# A minibinder against a DUF2442 domain-containing protein

The surface this binder covers is a patch of strands with neighboring loops and a stretch of helix, where aromatic rings lie among acidic side chains. It belongs to a DUF2442 domain-containing protein from Gammaproteobacteria.

Target sequence: MRIAQVIPRKGGFLHIVAEDGRCGIFDVRPYLESPAFRPLEDWEAFSRIYNGGYFVEWQCGADLSADTMEARWEKDATCAAAPDKTVQRTAS

Starting minibinder, 67 residues: SMLRREFKKRVYGRFKEKYPEKKGNYIPFYLRMKERVKNMSDEEKERILNGGLKSIDAYIKEILAQL

Structure prediction before any mutation:
Amino acid sequence: MRIAQVIPRKGGFLHIVAEDGRCGIFDVRPYLESPAFRPLEDWEAFSRIYNGGYFVEWQCGADLSADTMEARWEKDATCAAAPDKTVQRTAS
Amino acid sequence: SMLRREFKKRVYGRFKEKYPEKKGNYIPFYLRMKERVKNMSDEEKERILNGGLKSIDAYIKEILAQL
């Protein structure tokens, strides 16, 4: 998954939009128990997130790969399906 | 940390493009790359990036051998 947009949400959640149109919500809260992620309990720190395309990174040095987030995110089924955009098969 | 971010972006992105069949290794690869990057000098990072795809691919193979 390549990340088109990451939107931090209060409560320790990330809204992720993939470049292929899939989207979902990832729960960061389980990670906050580890020392590397502990600073992200603060909203100002949590909200300062960098989109690396295949990962996200915070200024404190904590990071998560897109593949880790995709494995457990709550998908929004109304978003686009997995990439089949190169195949031109349209009804009618 | 800008060079570190660019290095991870170039290396991890190339890995996924070149080895789409190794999905089971995506997360372990990222974690190993992340640890190795912490111990790399900026000069070494620049040397790998400036060596183009051949240099980046050789580095990827080093990580894969350690998984």
């Amino acid at each position: 998954m390549r990340i088109a947009q990451v939107i931090p949400r209060k409560g320790g959640f990330l809204h992720i939009v993939a470049e292929d149109g899939r989207c979902g919500i990832f729960d960061v809260r389980p990670y906050l128990e580890s020392p590397a992620f502990r600073p992200l309990e603060d909203w100002e720190a949590f909200s300062r997130i960098y989109n690396g395309g295949y990962f996200v990174e915070w200024q404190c040095g904590a990071d998560l790969s897109a593949d880790t987030m995709e494995a457990r995110w709550e998908k929004d089924a109304t978003c686009a399906a997995a990439p089949d955009k190169t195949v031109q098969r349209t009804a009618s | 940390s800008m060079l570190r971010r660019e290095f991870k972006k170039r290396v991890y992105g190339r890995f996924k493009e070149k080895y789409p069949e190794k999905k089971g290794n995506y997360i372990p690869f990222y974690l190993r790359m992340k640890e190795r990057v912490k111990n790399m000098s900026d000069e070494e990072k620049e040397r790998i990036l400036n060596g183009g795809l051949k240099s980046i691919d050789a580095y990827i193979k080093e990580i894969l051998a350690q998984l």

The target's strands supply Y50, F55, E57, D63 and S65, a loop supplies G52 and Y54, and the helical part supplies D67 and T68. The binder meets them with R4, R5, K8, Y12 and K16 from its first helix and Y26, I27, Y30 and K34 from its second.

Each variant is made from the best design so far, called the parent sequence, and is compared with it. Every gain, loss and unchanged result, like every structure, is computed rather than measured.

## The first helix and the target's aromatic rings

What does Y12I do in the binder's first helix? This replacement is predicted to be severely damaging. Binder Y12 rests against target Y54 and hydrogen bonds to target D67, whereas the isoleucine variant has no reliable placement on the target. A shorter side chain that branches close to the backbone may be unable to reach Y54 properly.

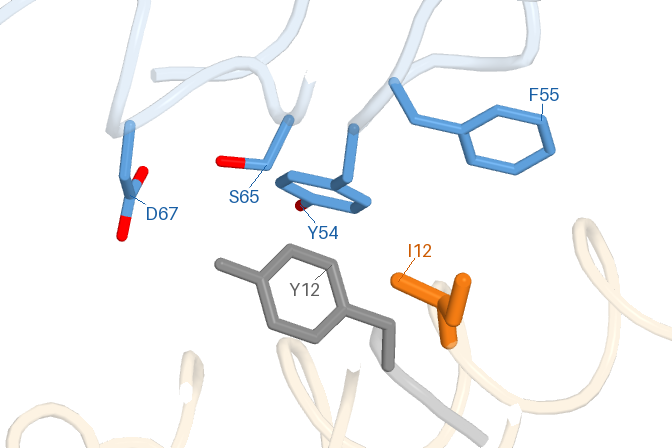
Y12I is shown with the old side chain in gray, the new one in orange, and target Y54, F55, S65 and D67 in blue. Only one of the repeated predictions is pictured each time, with dashes for its possible hydrogen bonds; only those that persist from model to model count as bonds in the text.

How does the binder fare with K9N and G13K together? The pair is predicted to be tolerated, with no clear change. Binder K9 only grazes target G52 and F55, while N9 settles against F55. Binder G13 hardly reaches target Y54, while K13 lies against it. Closer contact does not always make a better design, and the parent sequence is kept.

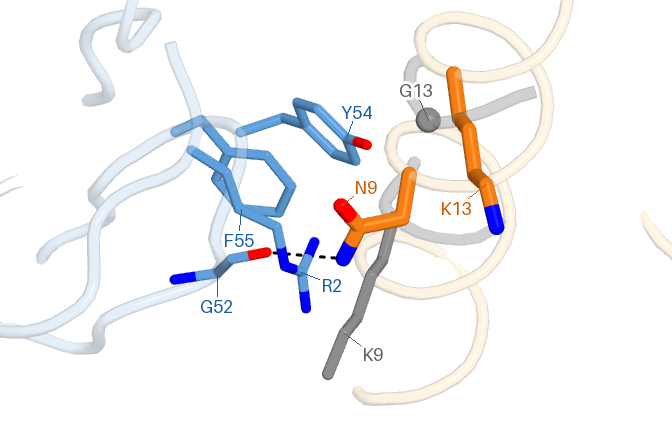
K9N and G13K appear with target G52, Y54 and F55.

What follows from K8N, also in the first helix? Severe damage is predicted. Binder K8 lies against target F55 and forms salt bridges with target E57 and D63. Lysine suits such a spot because its hydrocarbon stem can cover a ring while its charged tip meets the acids. Asparagine lacks both the length and the charge, which probably explains why no dependable complex emerges.

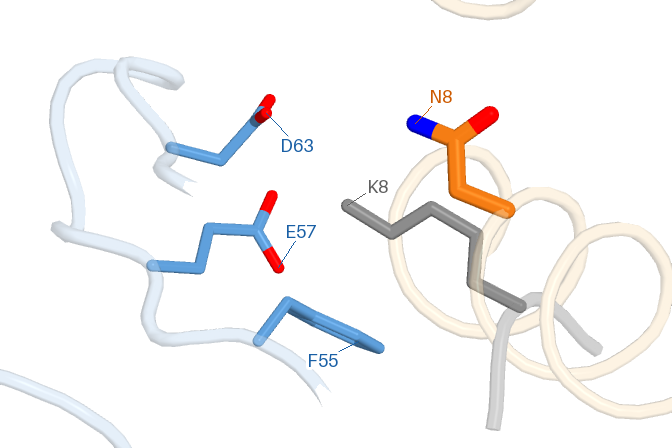
K8N is drawn beside target F55, E57 and D63.

Suppose the replacement is Y12N? It is predicted to be highly damaging, and the binder's position becomes uncertain. Asparagine can form hydrogen bonds, as binder Y12 does with target D67, but it is short and offers target Y54 little nonpolar surface. Together with isoleucine, it suggests that reach matters here.

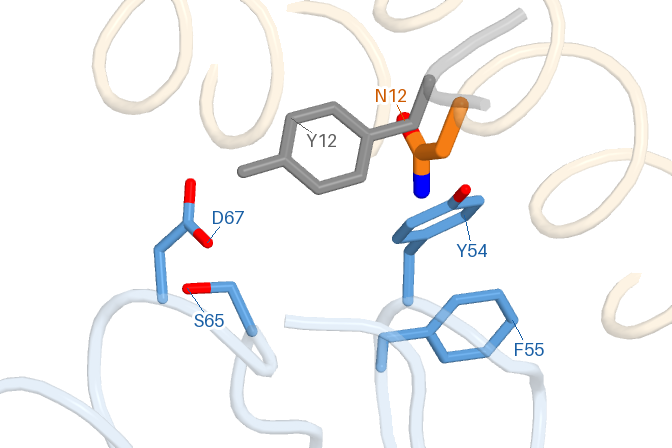
Y12N is seen among target Y54, F55, S65 and D67.

## The binder's basic residues and the target's acids

What is the effect of combining R5A with E17L? This variant is predicted to be damaging. Binder R5 leans on target Y50 and E57 and forms a salt bridge with the latter, while binder E17 has no lasting contact with the target. The variant cannot be placed with confidence. Losing the arginine is the likelier cause, although the replacements are not tested separately.

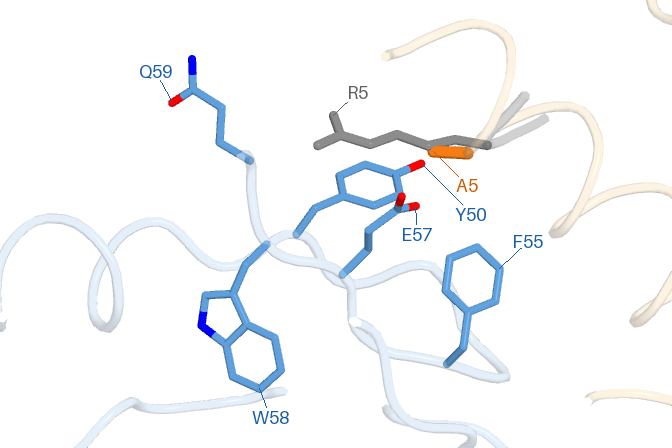
R5A is shown near target Y50, F55 and E57.

Where do R4Q and K16A leave the design? Together they are predicted to be strongly damaging. In the parent sequence, binder R4 pairs with target E57, and binder K16 pairs with target D67 while lying along target Y54. Both positive charges disappear, and no settled arrangement is found. Either loss, or both, could be responsible.

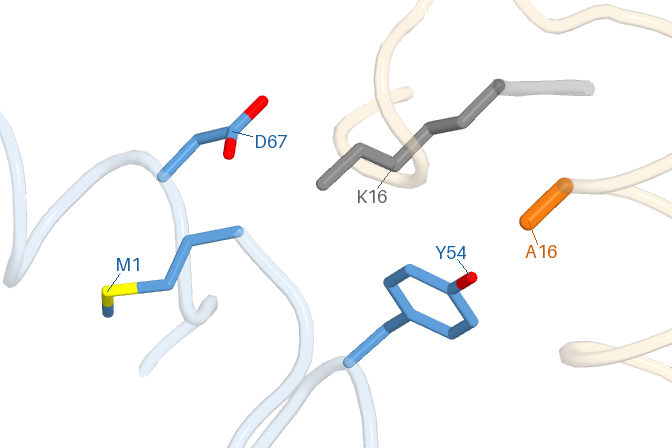
K16A appears with target M1, Y54 and D67.

How about R4Y with K8W? The prediction is that they are severely damaging. Binder R4 and K8 both form salt bridges with target E57, and K8 also reaches target D63. Aromatic rings could in principle pack against target F55, but they cannot balance those acids and may crowd the site. Without a trustworthy structure for the variant, this remains an inference.

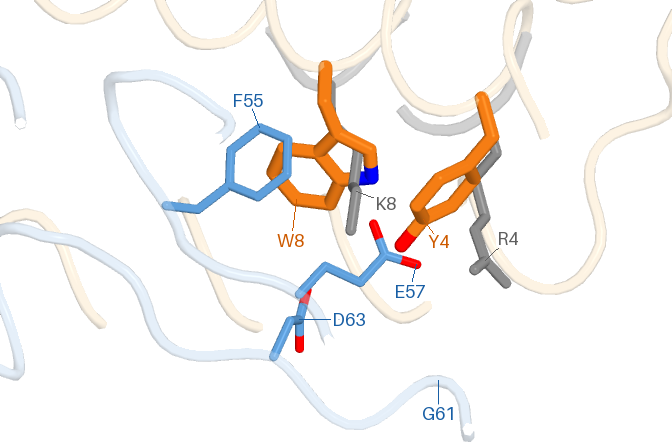
K8W and R4Y, laid onto the parent's pose, are shown with target F55, E57, G61 and D63.

What comes of R5V combined with K8R? The combination is predicted to be damaging, and its contacts are unresolved. Valine cannot reproduce the salt bridge from binder R5 to target E57 and would probably cover less of target Y50. Arginine keeps the charge of binder K8 but has a broader tip. Since both change at once, the merit of K8R alone is unknown.

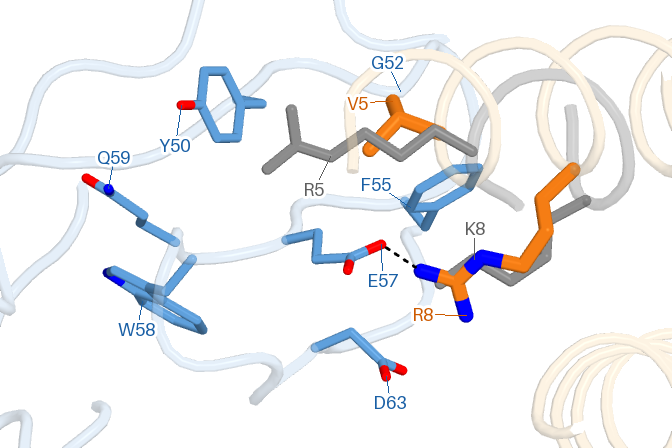
R5V and K8R are drawn with target Y50, F55, E57 and D63.

## The target's strands and the loop at G52

What happens with Y30T, in the binder's second helix? It is predicted to be very damaging. Binder Y30 spreads over target F55, D63 and S65 and hydrogen bonds to D63. Threonine also has a hydroxyl, but on a side chain that is probably too short to span this surface, and the variant finds no convincing fit.

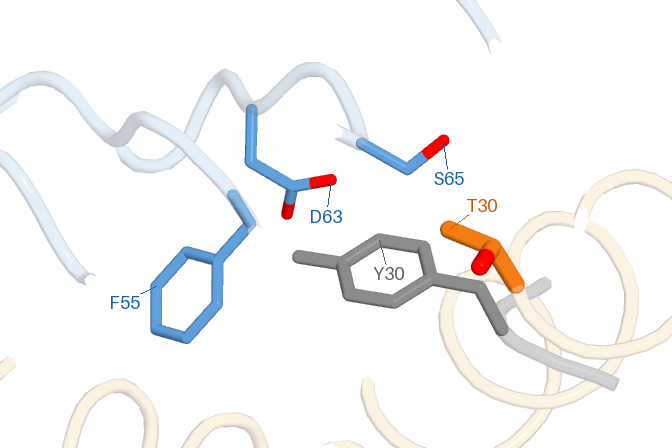
Y30T is shown beside target F55, D63 and S65.

How do K9Q and K22L compare with the parent sequence? They are predicted to be advantageous, and both are carried forward. Where binder K9 only brushes target G52 and F55, Q9 packs against both and hydrogen bonds to the backbone of G52. Glutamine is one carbon longer than the asparagine tried earlier, which may let its amide reach that backbone. Binder position 22, in a loop, has no steady target contact before or after, so Q9 is the more plausible contributor, though it is not isolated.

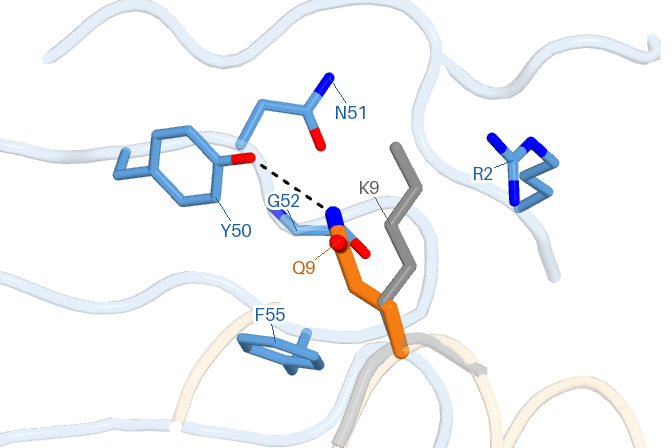
K9Q appears with target Y50, N51, G52 and F55.

What does R5Y do to this new parent sequence? On its own, it is predicted to be severely damaging. Binder R5 combines packing against target Y50 with a salt bridge to target E57, and with tyrosine the complex is no longer well defined. A ring might supply packing but brings no positive charge. A need for that charge would also fit the variants containing alanine or valine here.

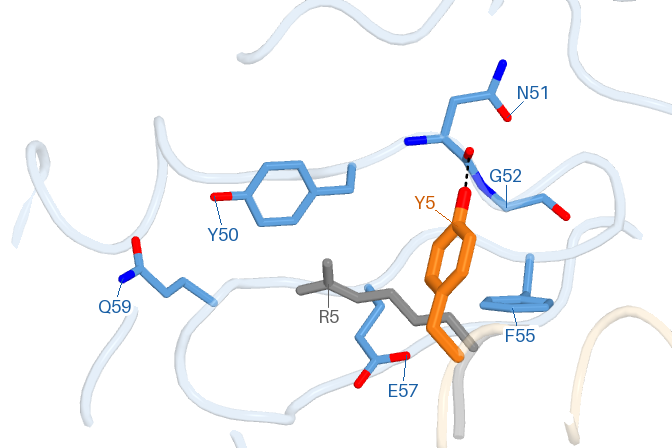
R5Y is drawn near target Y50, G52, F55 and E57.

And if R5W is paired with Y30N? This variant is predicted to be highly damaging, with no clear binding geometry. Tryptophan removes the charge that binder R5 offers target E57, and asparagine removes the ring that binder Y30 lays across target F55, D63 and S65. Each position is sensitive when changed alone, so both may contribute.

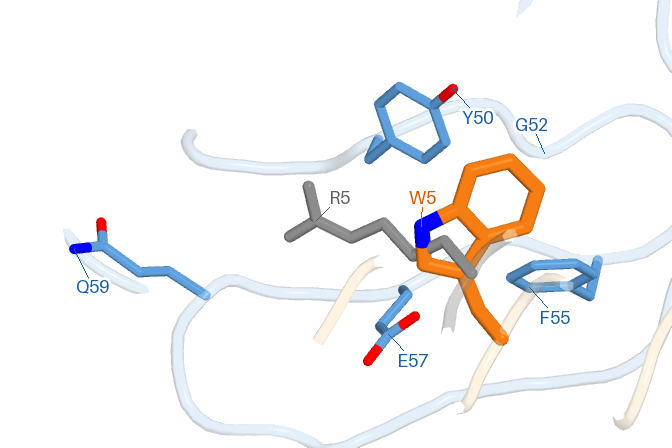
R5W is seen with target Y50, F55 and E57.

What results from K8A together with Q9S? The pair is predicted to be strongly damaging. Alanine cannot make the salt bridges of binder K8 to target E57 and D63, and serine may fall short of the target G52 backbone that binder Q9 reaches. The variant's own contacts cannot be read reliably. K8N suggests that losing the lysine could suffice, leaving the cost of Q9S unknown.

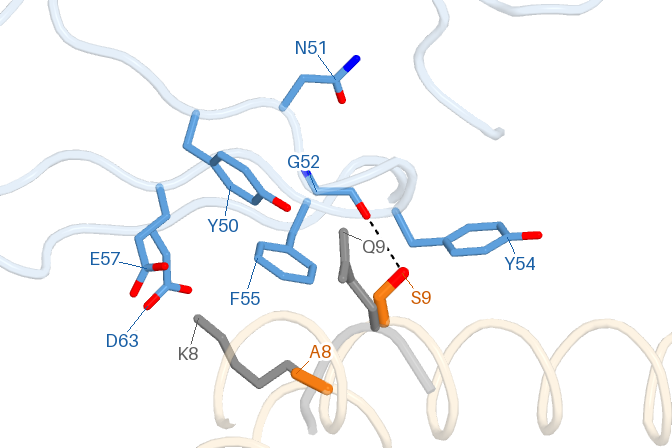
Q9S and K8A are shown with target G52, F55, E57 and D63.

## Around target Y54 and D63

How does the design respond to Y12M and N25L? The pair is predicted to be strongly advantageous, and this variant becomes the parent sequence. Binder M12 still packs against target Y54, although the tyrosine's hydrogen bond to target D67 is gone. Long and flexible, methionine may fit against that ring in a way that isoleucine and asparagine cannot. Binder position 25, in the second helix, makes no persistent target contact as either residue.

Elsewhere, binder K16 gains a hydrogen bond to the backbone of target M1, and binder K34 loses one to the backbone of target D63. These contacts do not readily explain so large a gain, and this variant cannot divide the credit between its replacements.

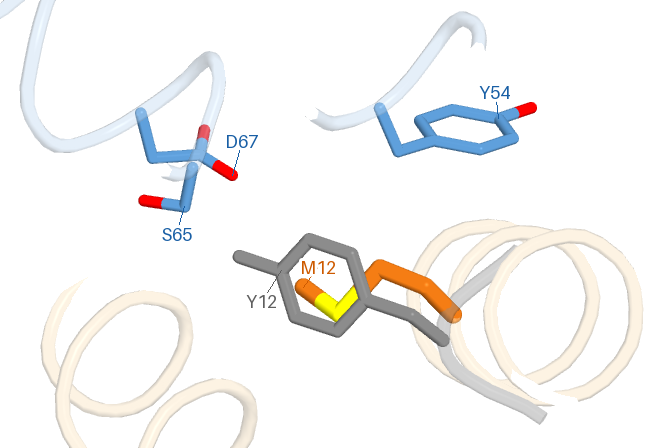
Y12M appears beside target Y54, S65 and D67.

What does K34S do in the second helix? It is predicted to be advantageous and joins the parent sequence. Binder K34 packs against target D63 and forms a salt bridge with it, whereas S34 makes a hydrogen bond to it. The bond from binder K16 to the backbone of target M1 is lost. Since binder K8 already pairs with that aspartate, a small neutral partner may suit it better than another lysine, though the contacts alone do not establish why.

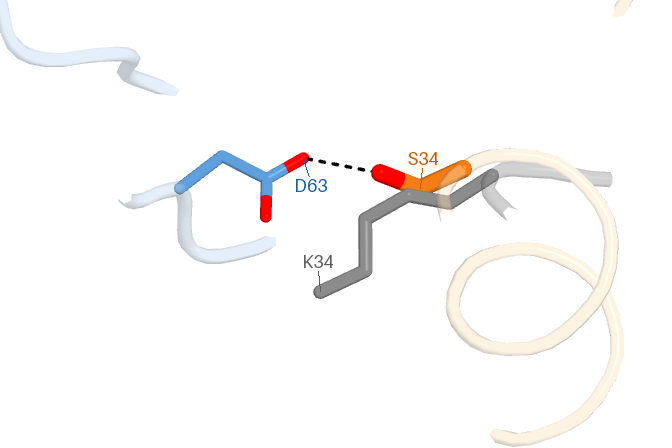
K34S is drawn with target D63.

How does K8I fare in this background? The replacement is predicted to be severely damaging. Isoleucine is nonpolar and might touch target F55 as binder K8 does, but it offers no charge to target E57 or D63, and the binder has no assured placement. Hydrophobic contact alone appears insufficient here.

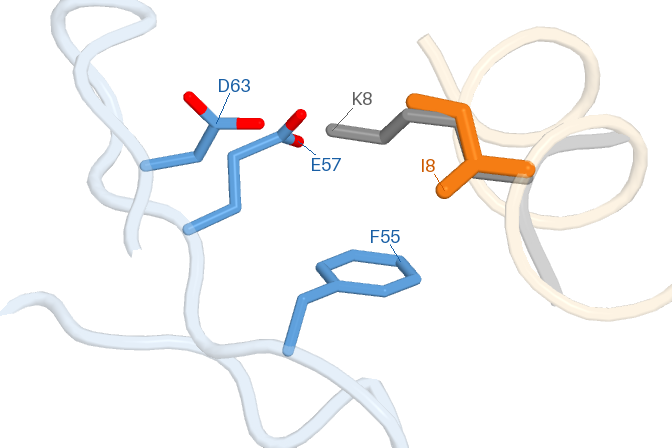
K8I, laid onto the parent's pose, is shown with target F55, E57 and D63.

What is the effect of M12Y, which restores the starting residue? It is predicted to be damaging, so methionine stays. Binder Y12 packs against target Y54, as M12 does, and regains the hydrogen bond to target D67. The contacts therefore do not explain the loss, though methionine may simply fit more comfortably. With binder L25 and S34 held constant, this comparison isolates a preference for methionine, but it does not show what L25 contributes.

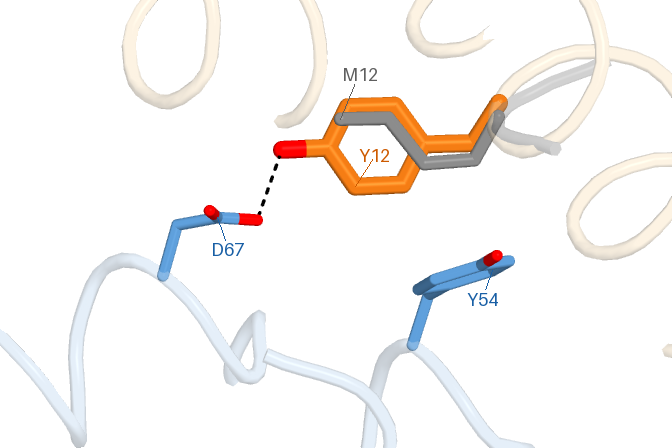
M12Y is seen beside target Y54 and D67.

## The interface as a whole

The best design carries K9Q, Y12M, K22L, N25L and K34S. Together these replacements are predicted to be strongly advantageous over the start, and the interface is modelled with confidence.

Final sequence: SMLRREFKQRVMGRFKEKYPELKGLYIPFYLRMSERVKNMSDEEKERILNGGLKSIDAYIKEILAQL

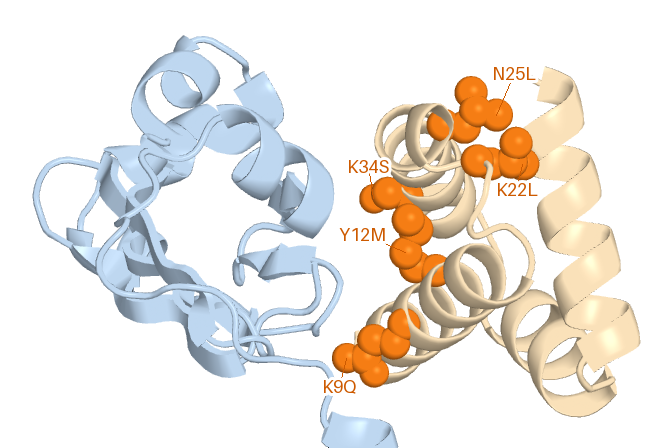
The whole final complex has the target in pale blue, the binder in pale orange, and the side chains that differ from the start as orange spheres.

The predictions favor long, positively charged side chains where the target's acids lie beside its rings. The firmest cases are binder K8, against target F55, E57 and D63, and binder R5, against target Y50 and E57. Binder R4 and K16 add salt bridges to target E57 and D67 respectively, although neither is tested alone.

Elsewhere on the first helix, the predictions favor flexible, nonpolar methionine at position 12 against target Y54. Less certainly, they favor glutamine at position 9, which in the final design hydrogen bonds to target Y50 as well as the G52 backbone. On the second helix, they favor tyrosine at position 30 across the target's strands and a small polar serine at position 34 beside target D63. Binder Y26 and I27 cover the target's helix around D67 but are never varied.

The changes to avoid are neutral residues at binder positions 5 and 8, whether small or bulky, and short side chains at positions 12 and 30. An extra hydrogen bond or salt bridge is not enough reason to choose a residue, since the predictions favor M12 and S34 even though each gives one up.